A residue-by-residue walk through an antibody Fv and its bacterial target

The target is a glycoside hydrolase family 5 C-terminal domain-containing protein from the Terrabacteria group.

Target sequence: MDAVLRPYAMRTAGEPLSMEWDYRKKVFKYTFRHDSQVTAPTEIFVPEWHFPGGAYEVEVSDGSYSTDAANQRLIYRHSGERPEHHIIIKAGRCSCS

Starting antibody, VH then VL, each chain numbered sequentially from its own first residue: VH: QVQLVQSGAEVKKPGSSVKVSCKASGGDLDLSGVSWVRQAPGQGLEWMGWINEDFDLTNYAQKFQGRVIITADESSNTAYMELNSLKSEDTAVYYCAKMIEIYTYSSSPIKHRFRSIWGQGTMVTVSS VL: DIVLTQTPLSLPVSLGDQASISCRSSQSLVYGDGNTNLHWYLQKPGQSPKLLIYKVSNRASGVPDRFSGSGSGTDFTLKISRVEAEDLGVYFCSQLSVNRRLTFGAGTKLELK

Modelled complex:
């Protein structure tokens, strides 16, 4: 049963606290606790087939992010100023000109 | 299509409070990541704060810390900015704004769009 | 907070001129992802600001090719290759910090001589 892949955190720059996927709404939420000892970024698998129109939106509590579309990943670099870090990935509402 | 619609102009006395509303309409726009920005007559843009209801997180500019309260009501898809202890220098147009980054899986090097959605502005006049 | 300093504050032009507007930040805007959240807006009288350029050099939808953005680190430039009447107004740079705090430049008024 490998036909359905969910978005998930592949690597976390801290201690995972919660990871939620709402299949109906196409909303992924991830929260982790800050760990000053971890310097590598958080990497999230964002599979294309789960996001209609091939598009998604990203919101973060802090820091910055970029995408690696070839590997279907979101790369998140938190800032050091928060005890917890949050990422939300939602289906995009692109009108697609 | 998608727009942010703000409440109407208000005239207030010094020492009072104002609460401006910002309703998302015309699409599936939520209120995660809404900023409030003001502009005094003839002046530049001044960020007041930000709310993301999905994180239960608010962040206020230091100048307004203690005087501003930004909230959101998911059921009505409306954000609010309340500014207390009004002074004449708080006379300004108040905007809500949402910045949206959209990423696609296209092979194109242009893999995302950035959209900026602003309310029409709410004039708040503080005079005795 | 990060301070953005725009120069000039007023830029008188004739239609068809090149125009160049500078935005300097009080600290580097280059973050770990290689992107920089430095944006440019145009505000016409009585209107809300409208996005022109996002993340230094990317034109927003519907923005003509005569607008270009460049820069890195602390120094950023908006250029208009040939000014048209519809380009008149006040230009603002803005940045979003890693602490999710926005700041704006004071604005540059592009106006006819």
């Amino acid at each position: 049963m490998d036909a359905v892949l969910r978005p998930y955190a592949m690597r976390t720059a801290g201690e995972p606290l919660s990871m939620e996927w709402d299949y109906r709404k196409k909303v992924f939420k991830y929260t982790f606790r800050h760990d000053s000892q971890v310097t590598a970024p958080t990497e999230i698998f964002v599979p294309e087939w789960h996001f209609p129109g091939g598009a998604y939106e990203v919101e973060v509590s802090d820091g910055s992010y970029s995408t690696d579309a070839a590997n279907q990943r979101l790369i998140y670099r938190h800032s050091g100023e928060r005890p917890e870090h949050h990422i939300i990935i939602k289906a995009g509402r692109c009108s697609c000109s | 299509q998608v727009q942010l619609v703000q409440s109407g102009a208000e005239v207030k006395k010094p020492g009072s409070s104002v609460k401006v509303s910002c309703k998302a309409s015309g699409g599936d726009l939520d209120l995660s990541g809404v900023s409030w920005v003001r502009q005094a007559p003839g002046q530049g843009l001044e960020w007041m704060g930000w709310i993301n209801e999905d994180f239960d997180l608010t962040n206020y500019a230091q100048k307004f810390q203690g005087r501003v309260i930004i909230t959101a009501d998911e059921s009505s898809n409306t954000a609010y900015m309340e500014l207390n202890s009004l002074k004449s220098e708080d006379t300004a147009v108040y905007y809500c704004a949402k910045m949206i980054e959209i990423y696609t899986y296209s092979s194109s090097p242009i893999k995302h769009r950035f959209r900026s959605i602003w309310g029409q502005g709410t004039m708040v006049t503080v005079s005795s | 907070d990060i301070v953005l300093t725009q120069t000039p504050l007023s830029l008188p032009v004739s239609l068809g001129d090149q125009a160049s507007i500078s935005c300097r930040s009080s600290q580097s805007l280059v973050y770990g992802d290689g992107n920089t959240n430095l944006h440019w807006y145009l505000q016409k009288p009585g209107q809300s600001p409208k996005l022109l350029i996002y993340k230094v050099s990317n034109r927003a939808s519907g923005v003509p090719d005569r607008f270009s953005g460049s820069g890195s680190g602390t120094d950023f430039t908006l250029k208009i290759s040939r000014v048209e009447a519809e380009d008149l107004g006040v230009y603002f740079c803005s940045q979003l910090s890693v602490n999710r705090r926005l700041t704006f430049g004071a604005g540059t008024k592009l106006e006819l001589k």

Every structure, and every gain or loss in binding described here, is what a computational model predicts; none of it was measured.

The first candidate carried one swap, VL Tyr31 to His. This tyrosine sits in CDR-L1 and only grazed the target's Ser64. So here's the deal with the Tyr31 to His variant: it was predicted to bind the target about as well as the starting design, which stayed the best design so far. His31 rested more firmly on Ser64, while VH Ile102 lost its contact with the target's Glu57. One small contact gained and another lost may simply have balanced out.

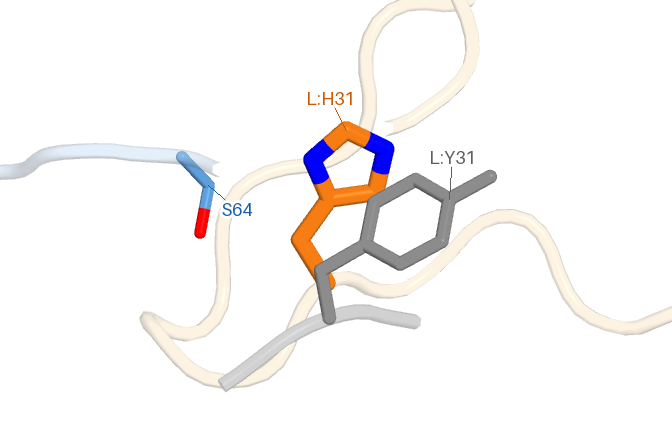
VL Tyr31 to His beside the target's Ser64, with the old side chain in gray, the new one in orange and the target in blue. These views use one predicted model apiece and draw its polar contacts as dashes; some don't hold up in repeat predictions, and the text doesn't count them.

The next candidate combined four swaps: VH Phe55 to Leu, VH Leu57 to Phe, VH Tyr103 to Arg and VL Arg100 to Lys. Phe55, in CDR-H2, covered the target's Glu59, Val60, Ser61, His86 and Ile88, and Leu57 touched Ser61 and Arg82. Tyr103, in CDR-H3, paired backbone to backbone with Tyr56 and lay against Tyr56, Val58, Tyr65 and Thr67. Arg100, in CDR-L3, touched Val60, Ser61 and Asp62. The four-swap variant, set against the best design so far, was predicted to be a weaker binder. Leu55 kept only His86 and Ile88, Phe57 only Arg82, Arg103 lost Val58, and Lys100 lost Asp62. The shrinking contact area probably hurt, though the swaps can't be judged separately.

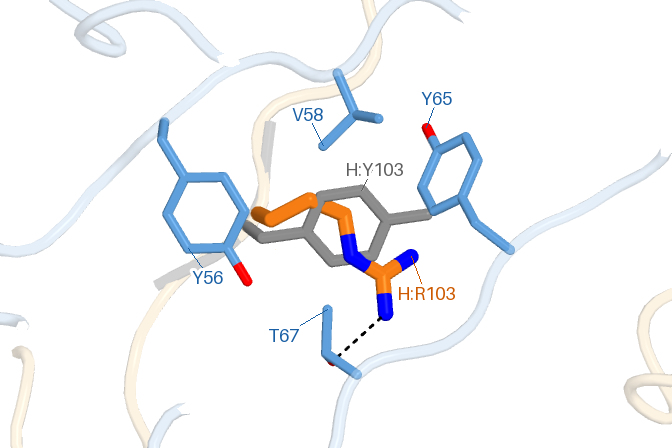
VH Tyr103 to Arg near the target's Tyr56, Val58, Tyr65 and Thr67.

Another candidate changed only VH Trp50 to Val. Trp50 lies in CDR-H2 and made just a slight contact with the target's Val60. If Trp50 to Val went ahead, the best design so far was expected to remain the better binder, by a large margin. The model could no longer place the antibody on the target with any confidence, so there are no new contacts to read. So little contact was at stake that it can't explain the size of the loss; perhaps the bulky tryptophan helps hold its neighbors in place.

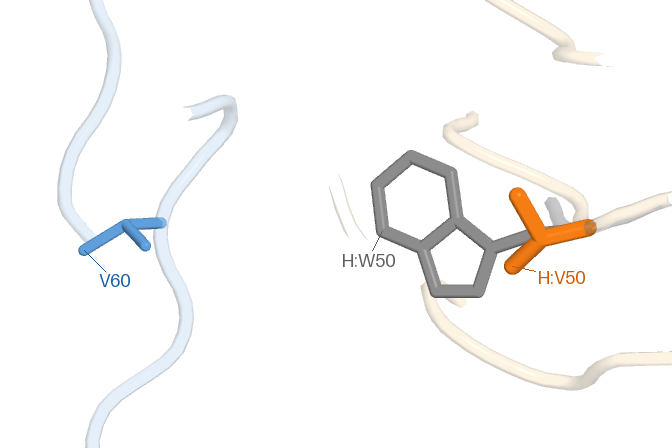
VH Trp50 to Val, laid onto the earlier design's pose, near the target's Val60.

Position 103 of VH came up again, this time alone, as Tyr103 to Val. The tyrosine still had the backbone pairing and the four side-chain neighbors described above. In the presence of Tyr103 to Val, binding to the target appeared enhanced in the prediction, so this became the best design so far. Val103 kept the pairing with Tyr56 and touched Tyr56 and Thr67, giving up Val58 and Tyr65. Elsewhere, VH Glu101 gained a backbone pairing with the target's Val58, although VH Asp28 lost its salt bridge with Arg93. A compact side chain may let this stretch of CDR-H3 lie closer along the target's strand.

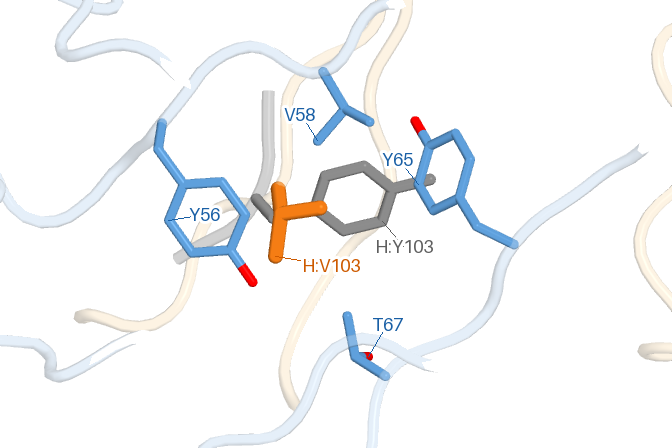
VH Tyr103 to Val near the target's Tyr56, Val58, Tyr65 and Thr67.

Four VH swaps followed together: Leu57 to Phe, Val103 to Ile, Ile110 to Leu and Arg113 to Tyr. Leu57 touched the target's Ser61 and Arg82, Val103 had the contacts just described, Ile110 lay on Thr67 and Ala69, and Arg113 only skimmed Cys96 and Ser97. So here's the deal with this variant: it was predicted to bind the target worse. Ile103 regained Tyr65 and Tyr113 settled on Cys96, but Phe57 lost Ser61, Glu101 lost its pairing with Val58, and VH His112 let go of Tyr65 and Ser66. The added bulk may have disturbed CDR-H3, but no single swap can be blamed.

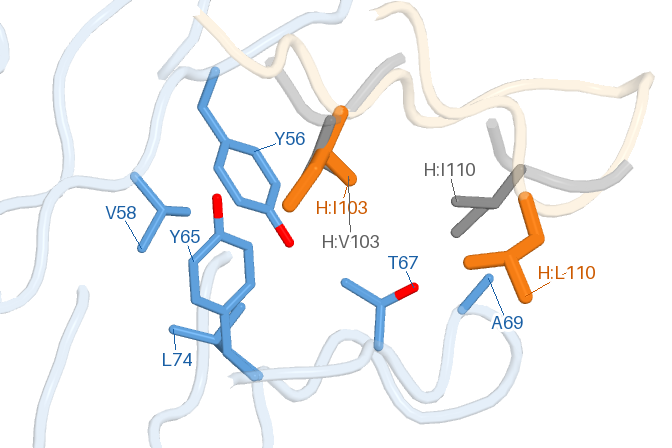
VH Val103 to Ile and Ile110 to Leu near the target's Tyr56, Val58, Tyr65, Thr67, Ala69 and Leu74.

The next candidate had a single swap, VH Val34 to Ile, at the end of CDR-H1, where the valine made no steady contact with the target. The Val34 to Ile variant, set against the best design so far, was predicted to be an equivalent binder, and the design was left unchanged. Ile34 made no steady contact either, as might be expected of one greasy side chain replacing another away from the interface.

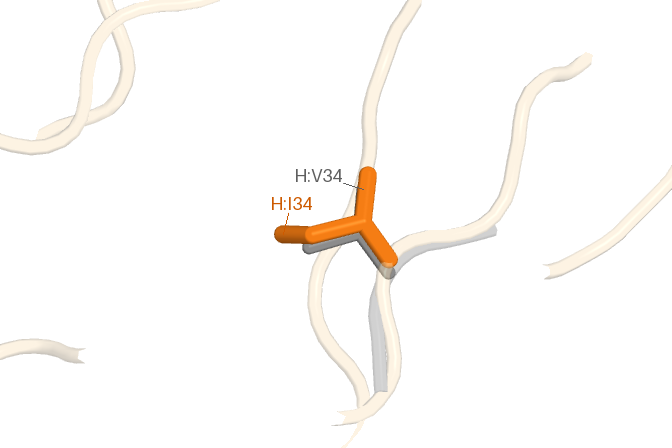
VH Val34 to Ile, with no target residue close enough to be drawn.

Another VH foursome was Asp54 to Ser, Tyr105 to Arg, His112 to Phe and Arg113 to Lys. Asp54 formed a salt bridge with the target's Lys29 and also touched Ile88. Tyr105 lay among Glu48, Phe51, Gly54, Ala55 and Tyr56, its side chain hydrogen-bonded to the backbone of Glu48 and Phe51, and its own backbone paired with Gly54. His112 touched Tyr65 and Ser66 and hydrogen-bonded to Thr67, while Arg113 skimmed Cys96 and Ser97. If these swaps went ahead, the best design so far was expected to remain the better binder. Arg105 did gain a salt bridge with Glu48, but it lost the pairing with Gly54 and most of its neighbors; Ser54 hardly touched anything, and Phe112 kept only Tyr65. One new charge pair probably didn't repay those combined losses.

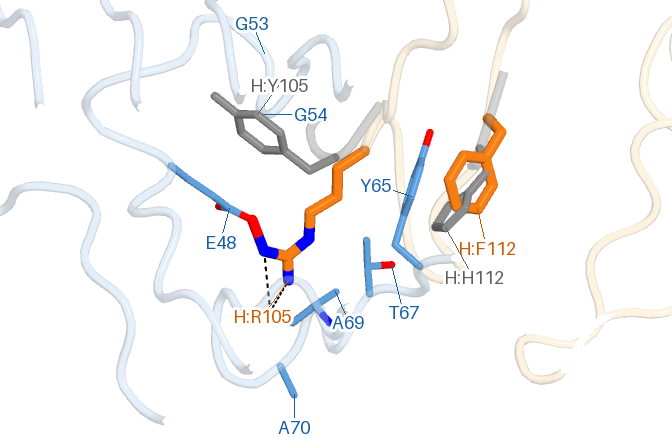
VH Tyr105 to Arg and His112 to Phe near the target's Glu48, Gly53, Gly54, Tyr65, Thr67, Ala69 and Ala70.

The next candidate joined VH Trp50 to Tyr and Val103 to Ile with VL Val98 to Ser and Arg100 to Ile. Trp50 had no steady contact in this design, and Val103 paired with Tyr56. Val98, in CDR-L3, paired backbone to backbone with the target's Gly63 and touched it, and Arg100 lay on Val60, Ser61 and Asp62. In the presence of these swaps, binding to the target appeared strongly diminished in the prediction. Tyr50 gained a hydrogen bond to Glu59, and both backbone pairings survived, but Ile100 barely reached the target, and VL Asp33 and Asn35 lost their hydrogen bonds to the backbone of Tyr65. The weakened VL side is a plausible cause, with the share of each swap unknown.

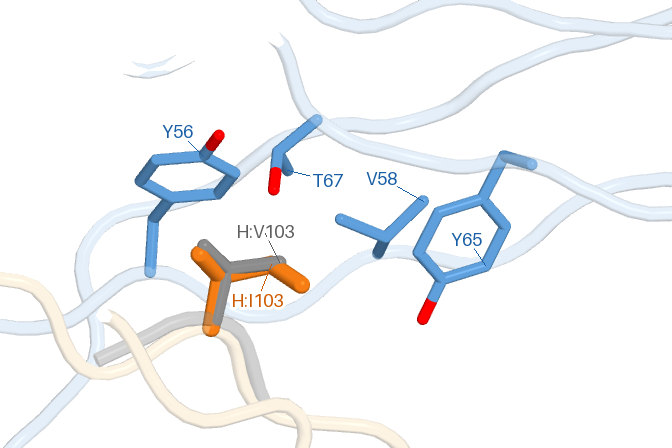
VH Val103 to Ile near the target's Tyr56, Val58, Tyr65 and Thr67.

Then came VH Phe55 to Tyr, Val103 to Trp and Ile110 to Met, with VL Arg100 to His. Phe55 now covered the target's Glu59, Val60, Ser61, His86, Ile87 and Ile88; the other three had the contacts already given. So here's the deal with this variant: it was predicted to bind the target far worse. The model gave no trustworthy placement, so new contacts can't be described. A large tryptophan at 103, where a small residue had done well, may have been hard to fit, but the swaps were not separated.

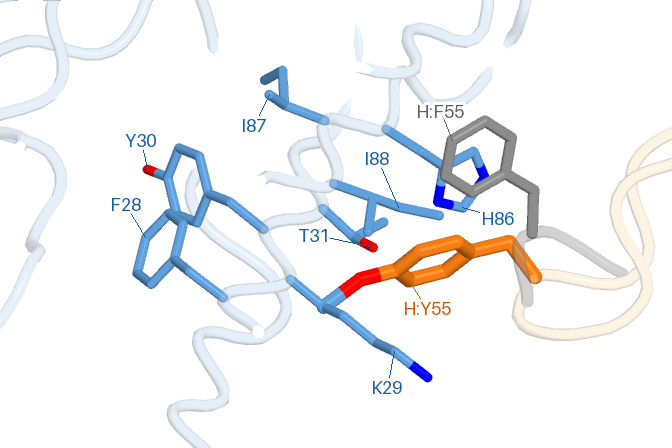
VH Phe55 to Tyr near the target's Phe28, Lys29, Tyr30, Thr31, His86, Ile87 and Ile88.

The next set was VH Leu31 to Gly, Asp54 to Met and Glu101 to Tyr, plus VL Gly32 to Ser. Leu31 and Gly32 had no steady contact. Asp54 bridged to the target's Lys29, and Glu101 paired with Val58 while its side chain met Tyr65. The four-swap variant, set against the best design so far, was predicted to be a stronger binder, and took its place. Met54 touched Val27 and Ile88, with its backbone hydrogen-bonded to Lys29. Tyr101 kept the Val58 pairing but lost Tyr65, Ser32 skimmed Arg77, and Asp28 formed a salt bridge with Lys90. A greasy methionine suits Val27 and Ile88, which may be part of the gain.

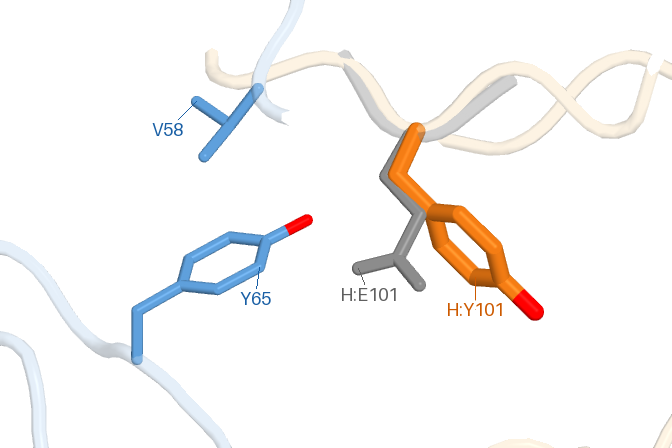
VH Glu101 to Tyr near the target's Val58 and Tyr65.

Another candidate brought VH Gly26 to Tyr and Asn52 to Gly together with VL Asp33 to Ile and Val98 to Ala. Gly26 had no steady contact, and Asn52 skimmed the target's Glu59 and Ile88. Asp33 hydrogen-bonded to the backbone of Tyr65 and touched Tyr65 and Ser66; Val98 paired with Gly63 and touched Gly63 and Ser79. If these swaps went ahead, the best design so far was expected to remain the better binder by far. Ile33 lost all steady contact, Ala98 kept only the pairing, and Asp28 lost its bridge to Lys90. Smaller or mismatched side chains on the VL side may have loosened it, though the swaps remain entangled.

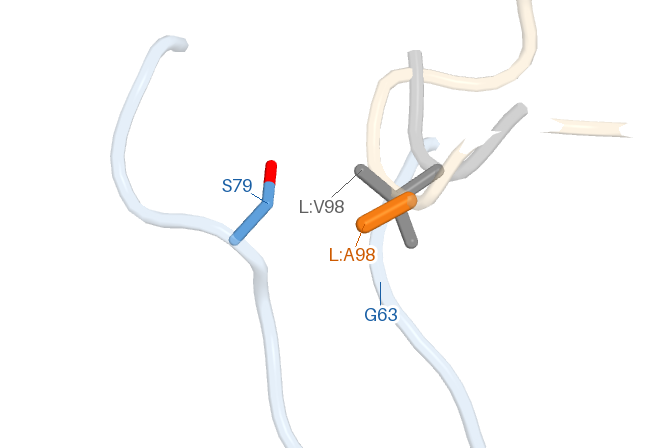
VL Val98 to Ala near the target's Gly63 and Ser79.

VL Asp33 was next swapped alone, to Asn, from the same Tyr65 and Ser66 contacts. In the presence of Asp33 to Asn, binding to the target appeared unaffected in the prediction, and the design stayed as it was. Asn33 kept its hydrogen bond to the backbone of Tyr65, though it lost Ser66, and nearby Asn35 lost its own bond to Tyr65. Asparagine is close to aspartate in size and still polar, so the negative charge itself probably matters little here.

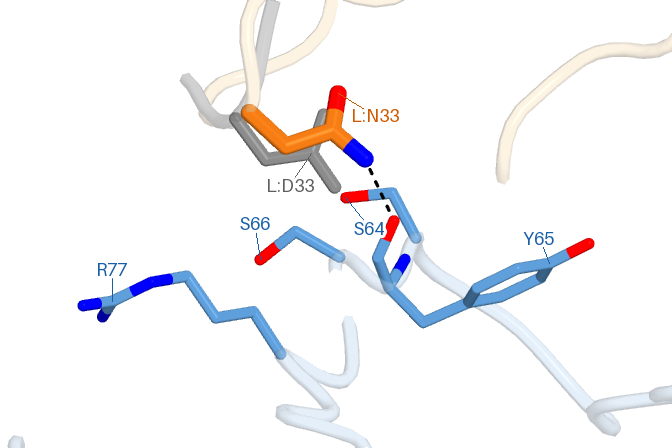
VL Asp33 to Asn near the target's Ser64, Tyr65, Ser66 and Arg77.

A further single swap was VH Asp28 to Trp, in CDR-H1, where the aspartate formed a salt bridge with the target's Lys90. So here's the deal with the Asp28 to Trp variant: it was predicted to bind the target worse. Trp28 merely brushed Arg93, although VL Arg100 picked up Ser61 and Asp62. Tryptophan carries no charge to answer Lys90, which likely accounts for the loss.

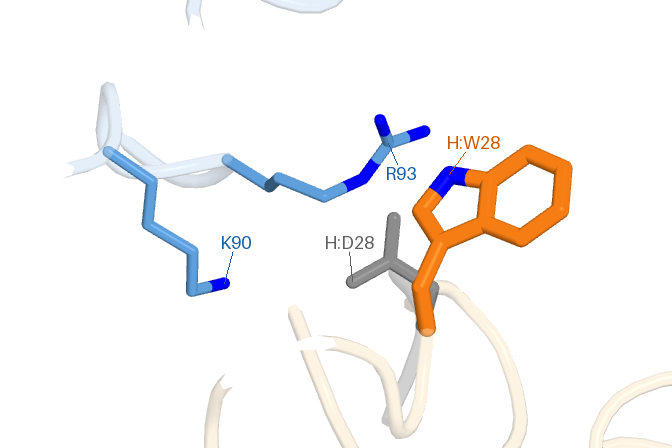
VH Asp28 to Trp near the target's Lys90 and Arg93.

The next candidate combined VH Asp30 to Tyr with VL Ser32 to Met, Asn35 to His and Val98 to Leu. Asp30 bridged to the target's Lys25 and met Lys90 through its backbone and by contact. Ser32 skimmed Arg77, Asn35 hydrogen-bonded to the backbone of Tyr65, and Val98 held Gly63 and Ser79. This variant, set against the best design so far, was predicted to be an equivalent binder, so it was not carried forward. Tyr30 still lay on Lys25 and Lys90, and Leu98 kept its contacts and added a backbone hydrogen bond to Ser79, while Met32 and His35 had no steady contact. Gains and losses seem to have canceled.

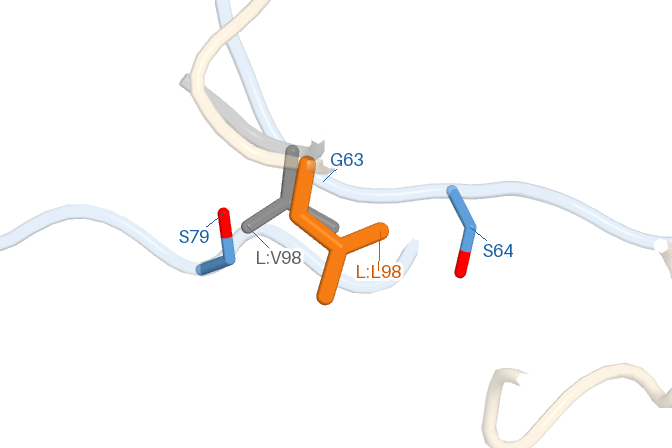
VL Val98 to Leu near the target's Gly63, Ser64 and Ser79.

Two VH swaps came next, Gly26 to Asp and Phe55 to Ile. Gly26 had no steady contact, and Phe55 still covered Glu59 through Ser61 and His86 through Ile88. If both went ahead, the best design so far was expected to be matched, and it was kept. Ile55 held on to Ser61, His86 and Ile88 only, and Asp30 gained a salt bridge with Lys90. That new charge pair may have offset the smaller greasy surface.

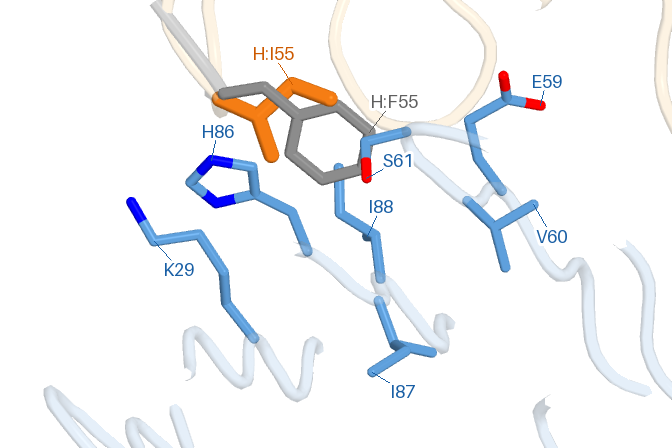
VH Phe55 to Ile near the target's Lys29, Glu59, Val60, Ser61, His86, Ile87 and Ile88.

The next candidate paired two VL swaps, Asp33 to Gly and Asn99 to Arg. Asp33 had its bond to the Tyr65 backbone and its contacts with Tyr65 and Ser66, while Asn99, in CDR-L3, barely met the target's Ser79. In the presence of both swaps, binding to the target appeared enhanced in the prediction, and this became the best design so far. Arg99 formed a salt bridge with Glu81, and VL Ser32 gained a backbone hydrogen bond to Ser64 and contact with Tyr65, while Gly33 only grazed Ser66. The opposite charges of Arg99 and Glu81 offer a likely reason, but the two swaps were never tested apart.

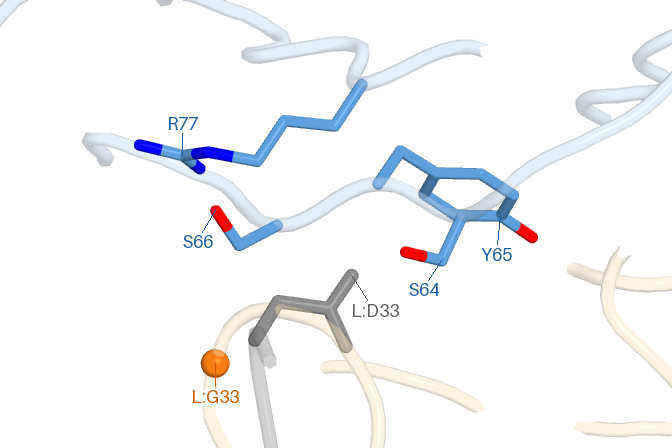
VL Asp33 to Gly near the target's Ser64, Tyr65, Ser66 and Arg77.

That last candidate is the overall best, predicted to bind far better than the starting antibody. It carries VH Leu31 to Gly, Asp54 to Met, Glu101 to Tyr and Tyr103 to Val, and VL Gly32 to Ser, Asp33 to Gly and Asn99 to Arg.

Final antibody, VH then VL: VH: QVQLVQSGAEVKKPGSSVKVSCKASGGDLDGSGVSWVRQAPGQGLEWMGWINEMFDLTNYAQKFQGRVIITADESSNTAYMELNSLKSEDTAVYYCAKMIYIVTYSSSPIKHRFRSIWGQGTMVTVSS VL: DIVLTQTPLSLPVSLGDQASISCRSSQSLVYSGGNTNLHWYLQKPGQSPKLLIYKVSNRASGVPDRFSGSGSGTDFTLKISRVEAEDLGVYFCSQLSVRRRLTFGAGTKLELK

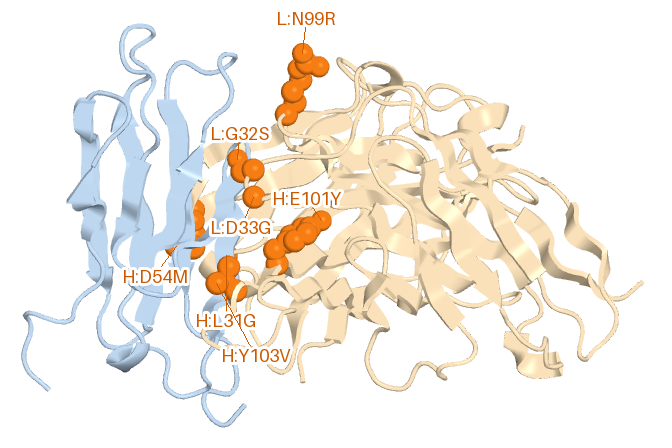
The whole final complex, with the target in pale blue, the binder in pale orange and the side chains that differ from the start as orange spheres.

Taken together, the predictions favor a binder that lays CDR-H3 along the target's strand at Tyr56 and Val58. VH 103 does best with a small, greasy valine: tyrosine was weaker in a direct comparison, and arginine, isoleucine and tryptophan appeared only in groups that lost. VH Tyr105 is worth keeping for its contacts around Glu48 to Tyr56, since its one replacement, arginine, came in a losing group.

In CDR-H2, the predictions favor keeping Trp50, whose loss to valine alone was severe. Position 55 wants a broad greasy side chain against Val60, His86 and Ile88; phenylalanine serves, and isoleucine may be tolerated. Methionine at 54 looks suitable beside Val27 and Ile88, though it arrived with other swaps. Leu57 is best left alone, as phenylalanine there came only with losing groups.

The target's Lys90 favors a negative charge at VH 28, where tryptophan alone did worse. Asp30 seems more forgiving. On the VL side, the predictions favor Arg99 facing Glu81 and a residue at least as large as valine at 98, since serine and alanine appeared only in sets that did far worse. VL 33 accepts asparagine and, beside Arg99, glycine; isoleucine there is a doubtful choice. VL Arg100 is also worth keeping, because lysine, isoleucine and histidine all came in losing groups. Above all, avoid trading away several established contacts for one new one.